Q: The target is the dehydrogenase E1 component from Paenibacillus, possibly just one domain of it: MKSLNNAIAGQAVLAGSTSDHDLERMLLIRQYELSVLGLFSSGHVTGTTHTCMGQEYIPVALNPFIEEEDFVISNHRGHGHYIARYGDAQGLLAEVMGKQGAVCNGIGGSQHIRRDRFISTGVQAEGIAVGTGIAWSYKYKQQDNLVFVYIGDGTFGRGCVYESLNFAGIWNLPMVIVVENNGIAISTQQSYSMSGSIEGRVRGFDLDYLCIRSKAVNEIREQTGDAIHRVRKESKPLVIEFITDRVASHSKGDDTRSADELERVRENYWYNQMKASDEARVEKLEEAVRNQMQTLQELVIHREGAKWVDYEKRKNK

The starting binder is a 65-residue minibinder: MDEELLEELMRAVDRADRSGDPEDRREFERLFEEFARRMGPSKTFLALFVLGYLIMFGNFNMFLR

Computed backbone of the complex, before any changes:
């Protein structure tokens, strides 16, 4: 009885604390990932993709704190980070498919994007160190800007991360390091690559730390806003750890999680919780987003390929 | 912290990047090695740090002849 009542109350808070605008952006990220998975499954695209499904709410919640001149360093699960900031599912889809209109002219694939003050890469850990240089440049040039670095829990054990935390603290760099921790439940890979806890390590470097378990967008903003504002005003680095789950969408036999754990992940997925709270609202917004993505996919799949010669002409001229 | 050495290194980065001059590049390399030795960051970290700075403000001329 209490568990069911708590679940119903939590769904109401999620729905009431998430605007239609934010929900639409979260649905767009989700639909983009579903479209890309369909393209891989049907053989239209080859290679490797890593979806952010389950985590769509994180960049959407943080985006209002990211100013135009702030820098975002993303990672191999960066589709949500990109779409939350720019809304440009079309350019990202063209990139994955190697078609005209691609963000990086088809060279980046699903993992490597550069646009304005946004970079993503499939290489672990290097992004946070690059971020220290960007953050230092803001401080040295007396600009009131931040670097937001998205990092996964699987990467947090790397030596380059600890050098970055150390010097971010020593130099008081204006950085918000966002840890998307989705490996806590059943992964022995986390314990294989990292001893101890993320909180313990961050506090060991004497850095500011927040742990966020909410998936409710406005609640997250209330919990993080003052701390992020303080980073901007005081140039003191902050680590925000999101305790989240990754929704397995294509794993065949690779998922070692128990049936009970898979049930908890499904129940905790923001999409399922929003539908349980207000199905009509979700269906209306999702229909619009699905039609948008279907139209974009049809347009992009028929485009000519992005041309290597044109890219080389720009690089060589 | 030795803020003067870091600023001196980054001014050398700016000079080498702006000019593309082999002499300015050699001075950057000297300061890079000195900073790593004295302050203790790995050369890999320091290179990535310098890359981050150049992404914001660099013309990347230090990589041209």
């Amino acid at each position: 009885m209490k568990s069911l009542n708590n679940a119903i109350a939590g769904q109401a808070v999620l729905a009431g604390s998430t605007s239609d605008h934010d929900l639409e952006r979260m649905l767009l990220i989700r639909q983009y990932e579903l479209s890309v998975l369909g393209l891989f499954s049907s053989g239209h695209v080859t290679g490797t993709t890593h979806t952010c499904m389950g985590q769509e709410y994180i960049p959407v919640a943080l985006n209002p704190f990211i100013e135009e001149e702030d820098f975002v360093i993303s990672n191999h699960r960066g589709h949500g980070h990109y779409i939350a900031r720019y809304g440009d599912a079309q350019g990202l889809l063209a990139e994955v498919m190697g078609k005209q209109g691609a963000v990086c002219n088809g060279i980046g694939g699903s993992q490597h994007i550069r646009r304005d003050r946004f970079i993503s890469t499939g290489v672990q850990a290097e992004g946070i160190a690059v971020g220290t240089g960007i953050a230092w440049s803001y401080k040295y040039k007396q600009q009131d800007n931040l670097v937001f670095v998205y990092i996964g829990d699987g990467t947090f054990g790397r030596g380059c991360v600890y050098e970055s935390l150390n010097f971010a603290g020593i130099w008081n760099l204006p950085m918000v390091i966002v840890v998307e921790n989705n490996g806590i439940a059943i992964s022995t890979q986390q314990s294989y690559s990292m001893s101890g806890s993320i909180e313990g390590r961050v506090r060991g470097f004497d850095l500011d730390y927040l742990c966020i378990r909410s998936k409710a967008v406005n609640e997250i903003r209330e919990q993080t806003g003052d701390a992020i504002h303080r980073v901007r005003k005081e140039s003191k680095p902050l680590v925000i750890e999101f305790i989240t789950d990754r929704v397995a969408s294509h794993s065949k036999g690779d998922d070692t999680r128990s049936a009970d754990e898979l049930e908890r992940v499904r129940e905790n997925y923001w999409y399922n919780q929003m539908k349980a709270s207000d199905e009509a609202r979700v269906e209306k917004l999702e229909e619009a987003v699905r039609n948008q993505m279907q139209t974009l996919q049809e347009l992009v799949i028929h485009r000519e390929g992005a041309k290597w010669v044109d890219y080389e002409k720009r690089k060589n001229k | 912290m030795d803020e003067e050495l870091l600023e001196e290194l980054m001014r050398a980065v700016d000079r080498a990047d702006r000019s593309g001059d082999p002499e300015d590049r050699r001075e950057f390399e000297r300061l890079f090695e000195e900073f790593a030795r004295r302050m203790g960051p790995s050369k890999t970290f320091l290179a990535l740090f310098v890359l981050g700075y150049l992404i914001m403000f660099g013309n990347f001329n230090m990589f041209l002849r």

Where do they meet?

A: On a mostly hydrophobic target surface: a helix spanning Glu126 to Lys141, a neighboring helix bearing Glu163, Phe167 and Trp171, and strands carrying Phe71 and Ile119. All structures and binding effects here are computed, not measured, and may be mistaken. Substitutions are always in the binder, and the residues they touch are the target's.

Q: Could glutamate 7 to leucine, with phenylalanine 57 to tyrosine, cost the binder some grip? The first, in helix 1, touches Tyr140; the second, in the final loop, touches Ser137 and Lys141.

A: No, the predicted grip stays about the same, so the parent sequence stands. The leucine adds Trp136 and the tyrosine hydrogen-bonds to Gln143, to no evident benefit.

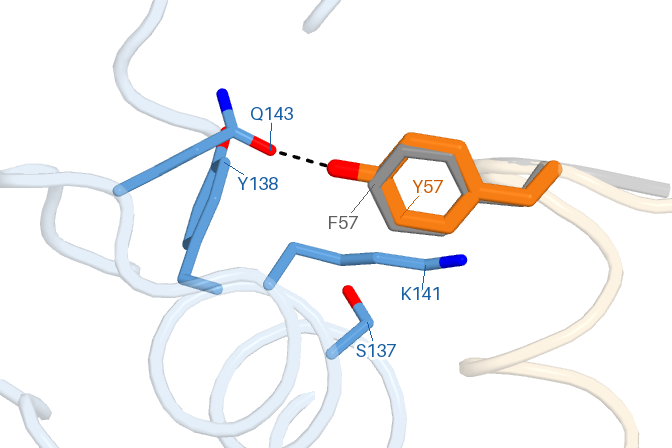
Phenylalanine 57 to tyrosine near Ser137, Lys141 and Gln143, with the old side chain gray, the new one orange and target residues blue. Throughout, dashed lines are the polar contacts of just the one model drawn; the description keeps to bonds found in a majority of the models.

Q: Good or bad for binding: phenylalanine 35 to tyrosine, proline 41 to phenylalanine, phenylalanine 49 to methionine and glycine 52 to leucine? Position 35, in helix 2, touches Trp171, and loop position 41 touches Phe167. In helix 3, position 49 covers Thr132, Gly133, Trp136 and Trp171, while 52 grazes Val130, Gly133 and Ile134.

A: Very bad, by prediction. The mutant has no reliable placement. Leucine may not fit where glycine lies against the target helix, though no substitution is isolated.

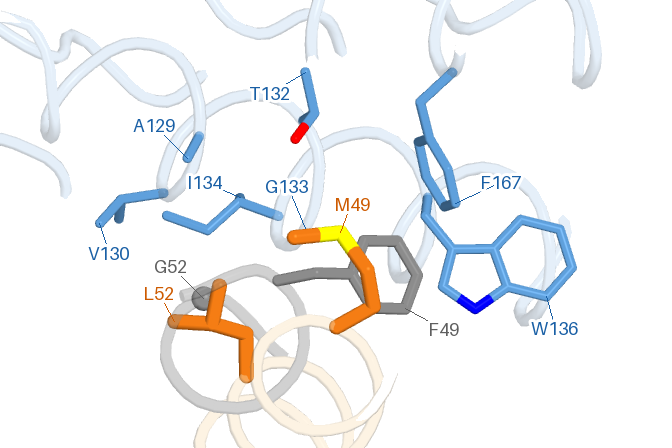
Phenylalanine 49 to methionine and glycine 52 to leucine near Gly133, Ile134 and Trp136.

Q: Stronger, weaker or unchanged: threonine 44 to arginine, leucine 48 to serine, phenylalanine 49 to methionine and methionine 56 to proline? In helix 3, position 44 has no lasting partner, and 48 touches Glu126, Ala129 and Val130. Loop position 56 touches Phe71, Ile134 and Tyr138.

A: Stronger, as modelled, and this becomes the parent sequence. The arginine forms a salt bridge with Glu126, the serine keeps Ala129, the methionine keeps all the phenylalanine's partners, and the proline keeps Ile134 and Tyr138. Binder Asp14 now pairs with Lys141, and binder Gly52 makes a backbone hydrogen bond to Ile134. Charge pairing and a stiffer loop may both help.

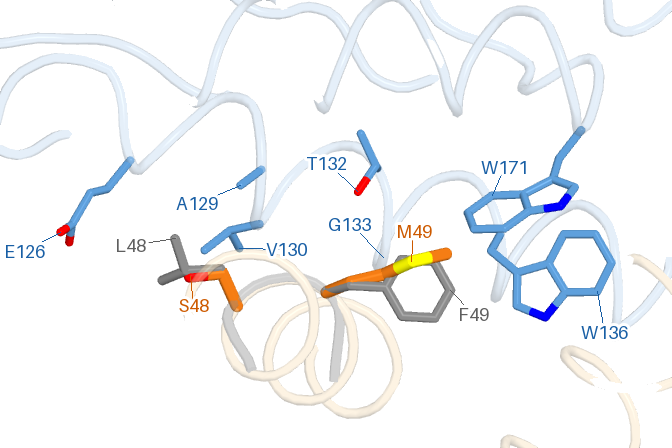
Phenylalanine 49 to methionine and leucine 48 to serine near Ala129, Gly133 and Trp136.

Q: Could serine 42 to histidine, tyrosine 53 to asparagine, isoleucine 55 to leucine and proline 56 to tryptophan loosen the hold? The loop serine hydrogen-bonds to Glu163. In helix 3, the tyrosine covers Gly133, Trp136, Ser137 and Tyr140, and the isoleucine meets Phe71, Ile119 and Ile134.

A: Yes, the predicted hold loosens greatly, and no dependable binding mode emerges. Losing the tyrosine's broad ring or forcing in tryptophan could be responsible.

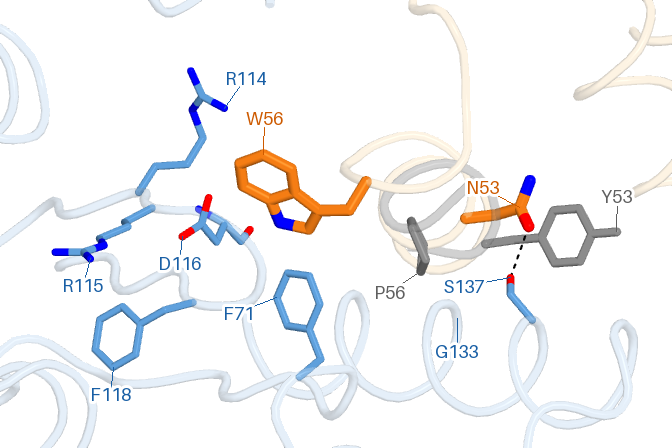
Proline 56 to tryptophan and tyrosine 53 to asparagine near Phe71, Gly133 and Ser137.

Q: Good or bad: aspartate 14 to serine, proline 41 to glycine, tyrosine 53 to phenylalanine and phenylalanine 57 to valine? The aspartate, in helix 1, pairs with Lys141, and position 57 now touches Ser137, Tyr138, Lys141 and Gln143.

A: Predicted to be very bad. The salt bridge goes, the glycine leaves Phe167, and the valine only brushes Lys141. Position 53 keeps most contacts, so the smaller side chains are likelier culprits.

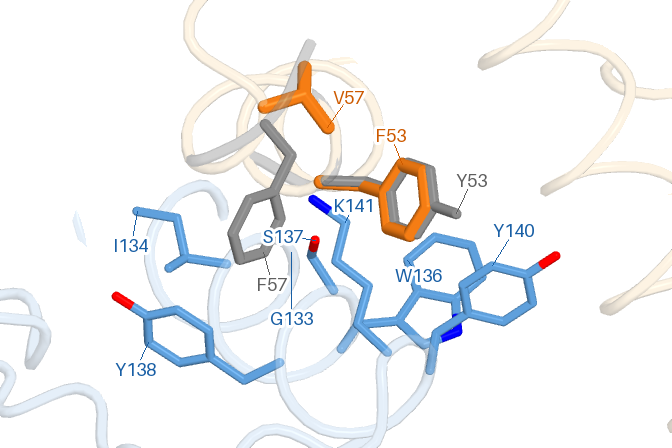
Tyrosine 53 to phenylalanine and phenylalanine 57 to valine near Trp136, Ser137 and Lys141.

Q: Which bin, stronger, weaker or unchanged, fits aspartate 2 to phenylalanine, isoleucine 55 to valine, proline 56 to leucine and phenylalanine 57 to arginine? The aspartate, at the chain's start, grazes Ile170 and Trp171.

A: Weaker, by prediction. Positions 2 and 57 find no stable partner, and the valine loses Ile134. The leucine adds Phe71 and Ser137, apparently too little to offset the lost ring packing and Lys141 salt bridge.

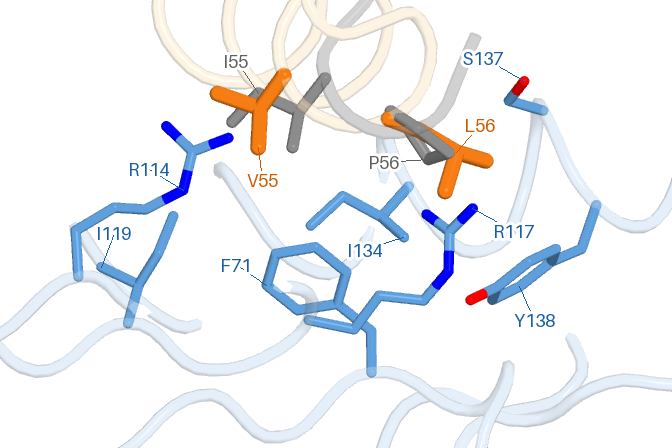
Proline 56 to leucine and isoleucine 55 to valine near Phe71, Ile119 and Ile134.

Q: Could leucine 6 to serine, arginine 44 to tyrosine, glycine 52 to asparagine and phenylalanine 57 to leucine cost some grip? Position 6, in helix 1, rests on Trp136 and Trp171.

A: Yes, the modelled grip is far weaker, with no trustworthy pose. The mutant gives up a hydrophobic contact and the charge facing Glu126, and may crowd position 52.

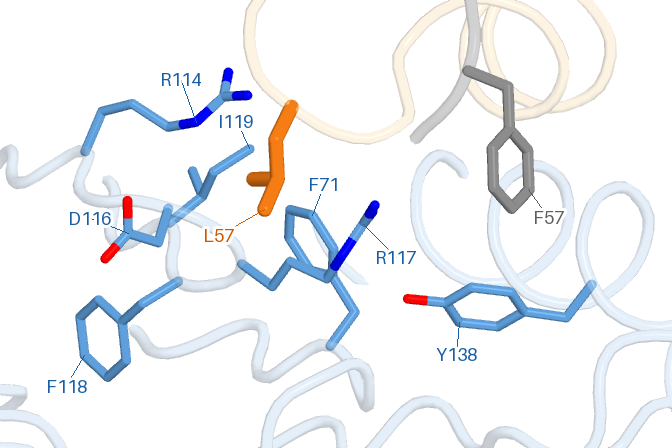
Phenylalanine 57 to leucine, with the mutant overlaid on the parent's pose, near Phe71, Arg117 and Tyr138.

Q: Good or bad: phenylalanine 45 to glutamate with glycine 52 to leucine? The ring, in helix 3, sits among Ala129, Thr132, Glu163, Ser164 and Phe167.

A: Very bad in the prediction, which cannot place the binder with confidence. Glutamate would probably bury a negative charge beside Glu163, but the leucine alone might suffice.

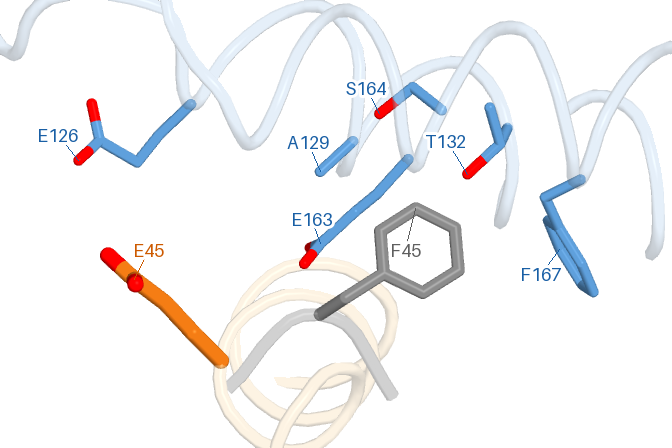
Phenylalanine 45 to glutamate near Thr132, Glu163 and Phe167.

Q: Sort this as stronger, weaker or unchanged: phenylalanine 35 to methionine, serine 48 to lysine, methionine 49 to threonine and glycine 52 to asparagine. The old residues' partners include Trp171, Ala129, Trp136 and Ile134, respectively.

A: Much weaker, as computed, with no settled pose. Enlarging position 52 is again suspect, although thinner packing on Trp171 could contribute.

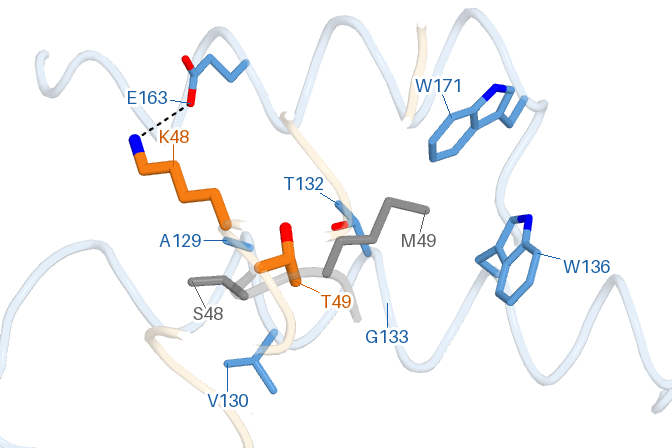
Methionine 49 to threonine and serine 48 to lysine near Ala129, Trp136 and Trp171.

Q: Could aspartate 2 to asparagine, glutamate 7 to methionine, methionine 49 to serine and proline 56 to alanine weaken the grip? The glutamate now touches Trp136 and Tyr140.

A: Yes, the predicted grip loosens. Position 2 makes no lasting contact, and 7 keeps its partners. The serine trades tryptophan packing for hydrogen bonds to Thr132 and Gly133. The alanine leaves Tyr138 for Phe71 and Arg117, and the Lys141 salt bridge disappears, perhaps because the loop shifts.

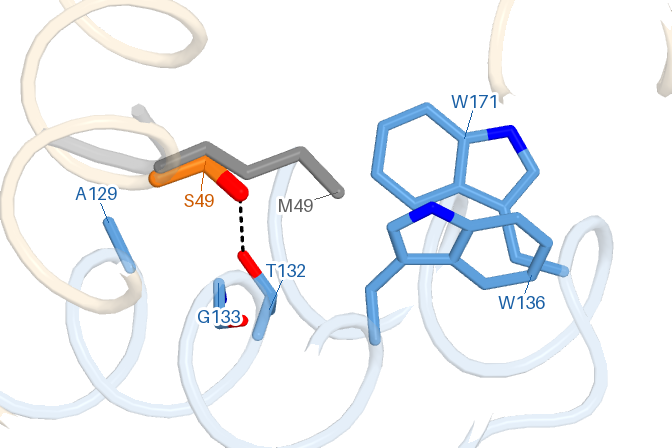
Methionine 49 to serine near Thr132, Gly133 and Trp136.

Q: Good or bad: methionine 10 to tryptophan, phenylalanine 45 to tyrosine, serine 48 to leucine and methionine 49 to alanine? Position 10, in helix 1, touches Trp136.

A: Neither, by prediction. The alanine hardly reaches the target, but the tryptophan adds Tyr140 and Trp171, the tyrosine hydrogen-bonds to Thr132, and the leucine regains Glu126 and Val130. Gains may balance losses.

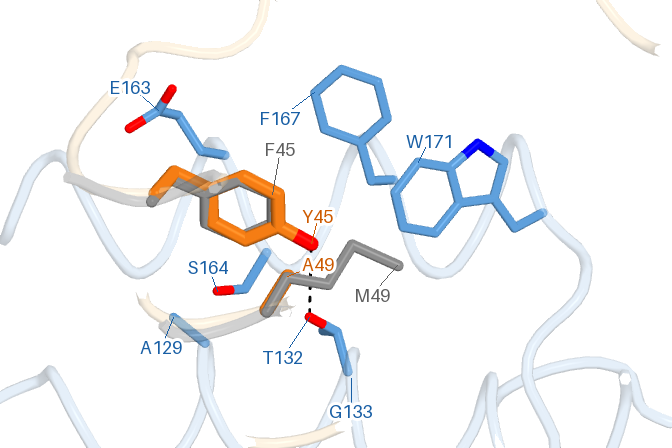
Phenylalanine 45 to tyrosine and methionine 49 to alanine near Thr132, Phe167 and Trp171.

Q: Stronger, weaker or unchanged: phenylalanine 45 to valine with serine 48 to leucine? Both currently touch Ala129.

A: About unchanged, as modelled. The valine touches only Cys160 and Glu163, while the leucine spans Glu126, Ala129 and Val130. The ring seems dispensable, at least with leucine nearby.

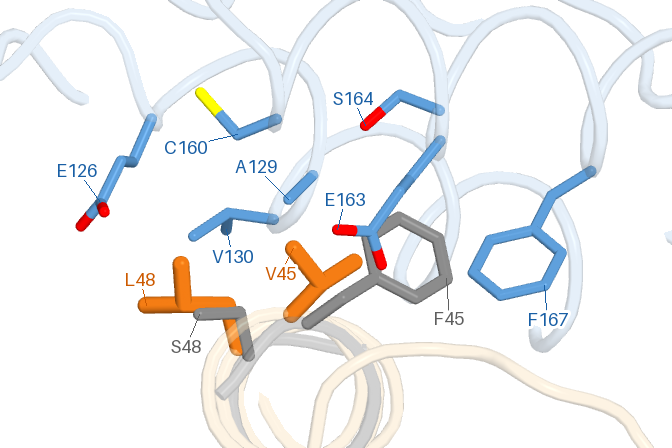
Phenylalanine 45 to valine and serine 48 to leucine near Ala129, Val130 and Glu163.

Q: Could isoleucine 55 to leucine with proline 56 to leucine cost some grip? Both currently touch Ile134.

A: Yes, the computed grip slackens. Position 55 trades its hydrophobic packing for a backbone hydrogen bond to Arg114, and 56 touches Phe71, Arg117 and Tyr138. Both leave Ile134 and the Lys141 salt bridge goes, suggesting that this end sits differently.

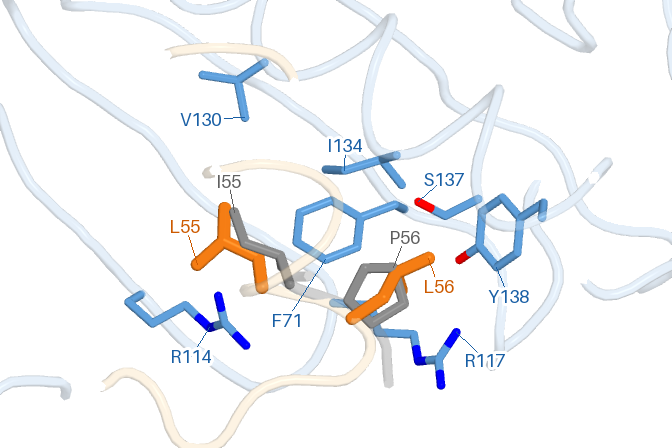
Proline 56 to leucine and isoleucine 55 to leucine near Phe71, Arg114 and Ile134.

Q: Good or bad: proline 56 to valine with leucine 64 to tyrosine? The proline touches Ile134 and Tyr138; the leucine, in the tail, has no regular partner.

A: Predicted to be bad. The valine swaps Tyr138 for Phe71, and binder Tyr53 slips off Trp136 and Tyr140. Position 64 stays unengaged, so losing proline's rigidity is the likelier cause.

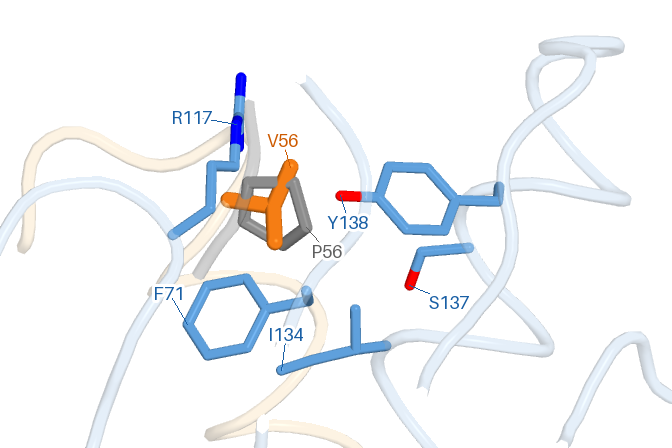
Proline 56 to valine near Phe71, Ile134 and Tyr138.

Q: Stronger, weaker or unchanged: aspartate 2 to arginine with methionine 10 to phenylalanine? The first skims Ile170 and Trp171, and the second rests on Trp136.

A: Stronger, by prediction, and this becomes the parent sequence. Both keep the same partners, and binder Gly52 even loses its hydrogen bond, so the contacts don't explain the gain. A ring may simply fit Trp136 better.

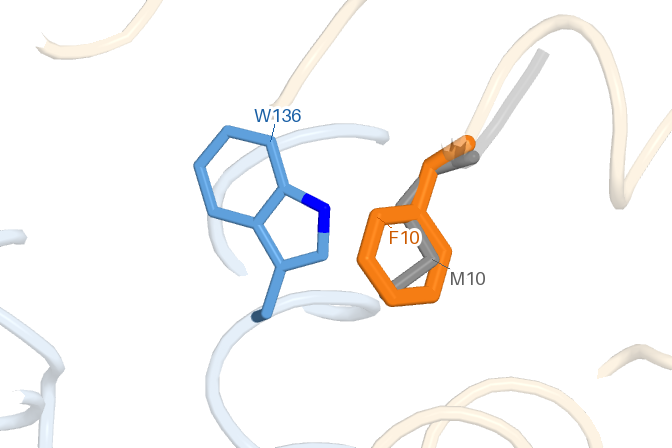
Methionine 10 to phenylalanine beside Trp136.

Q: Could aspartate 14 to glutamate, serine 42 to aspartate, glycine 52 to alanine and isoleucine 55 to tyrosine loosen the hold? The old residues' partners include Lys141, Glu163, Gly133 and Ile119, respectively.

A: Yes, the predicted hold loosens greatly, despite new contacts. The glutamate adds Tyr140, the alanine presses on Val130 and Gly133, and the tyrosine adds Arg114 and Val130. But position 42 loses its side-chain hydrogen bond and may repel Glu163, and even alanine may crowd position 52.

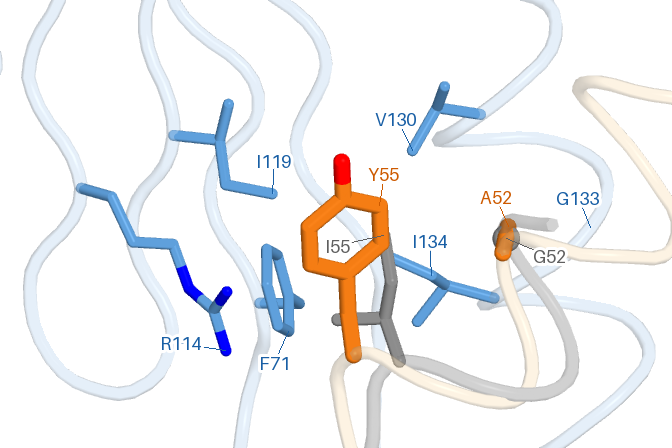
Isoleucine 55 to tyrosine and glycine 52 to alanine near Phe71, Val130 and Gly133.

Q: Which design is best overall?

A: The one carrying arginine at 2 and 44, phenylalanine at 10, serine at 48, methionine at 49 and proline at 56. It is predicted to bind better than the start: MREELLEELFRAVDRADRSGDPEDRREFERLFEEFARRMGPSKRFLASMVLGYLIPFGNFNMFLR

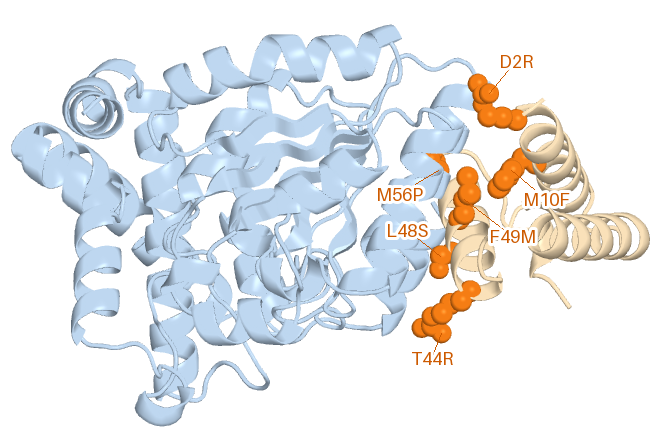
The final complex, with the target pale blue, the binder pale orange and the changed side chains as orange spheres.

Q: What does this target want from a binder?

A: The predictions favor hydrophobic cover for target Trp136 and Trp171, supplied by binder Leu6, Phe10, Phe35, Met49 and Tyr53. They favor binder Ile55 against target Phe71, Ile119 and Ile134, followed by proline at 56 and an aromatic ring at 57. Around that core, binder Asp14, Ser42 and Arg44 complement target Lys141, Glu163 and Glu126. Binder positions 45 and 48 tolerate some uncharged alternatives.

The predictions argue against replacing binder Gly52 or Pro56, or putting an acid near target Glu163. Every such mutant fares worse, though each also carries other substitutions.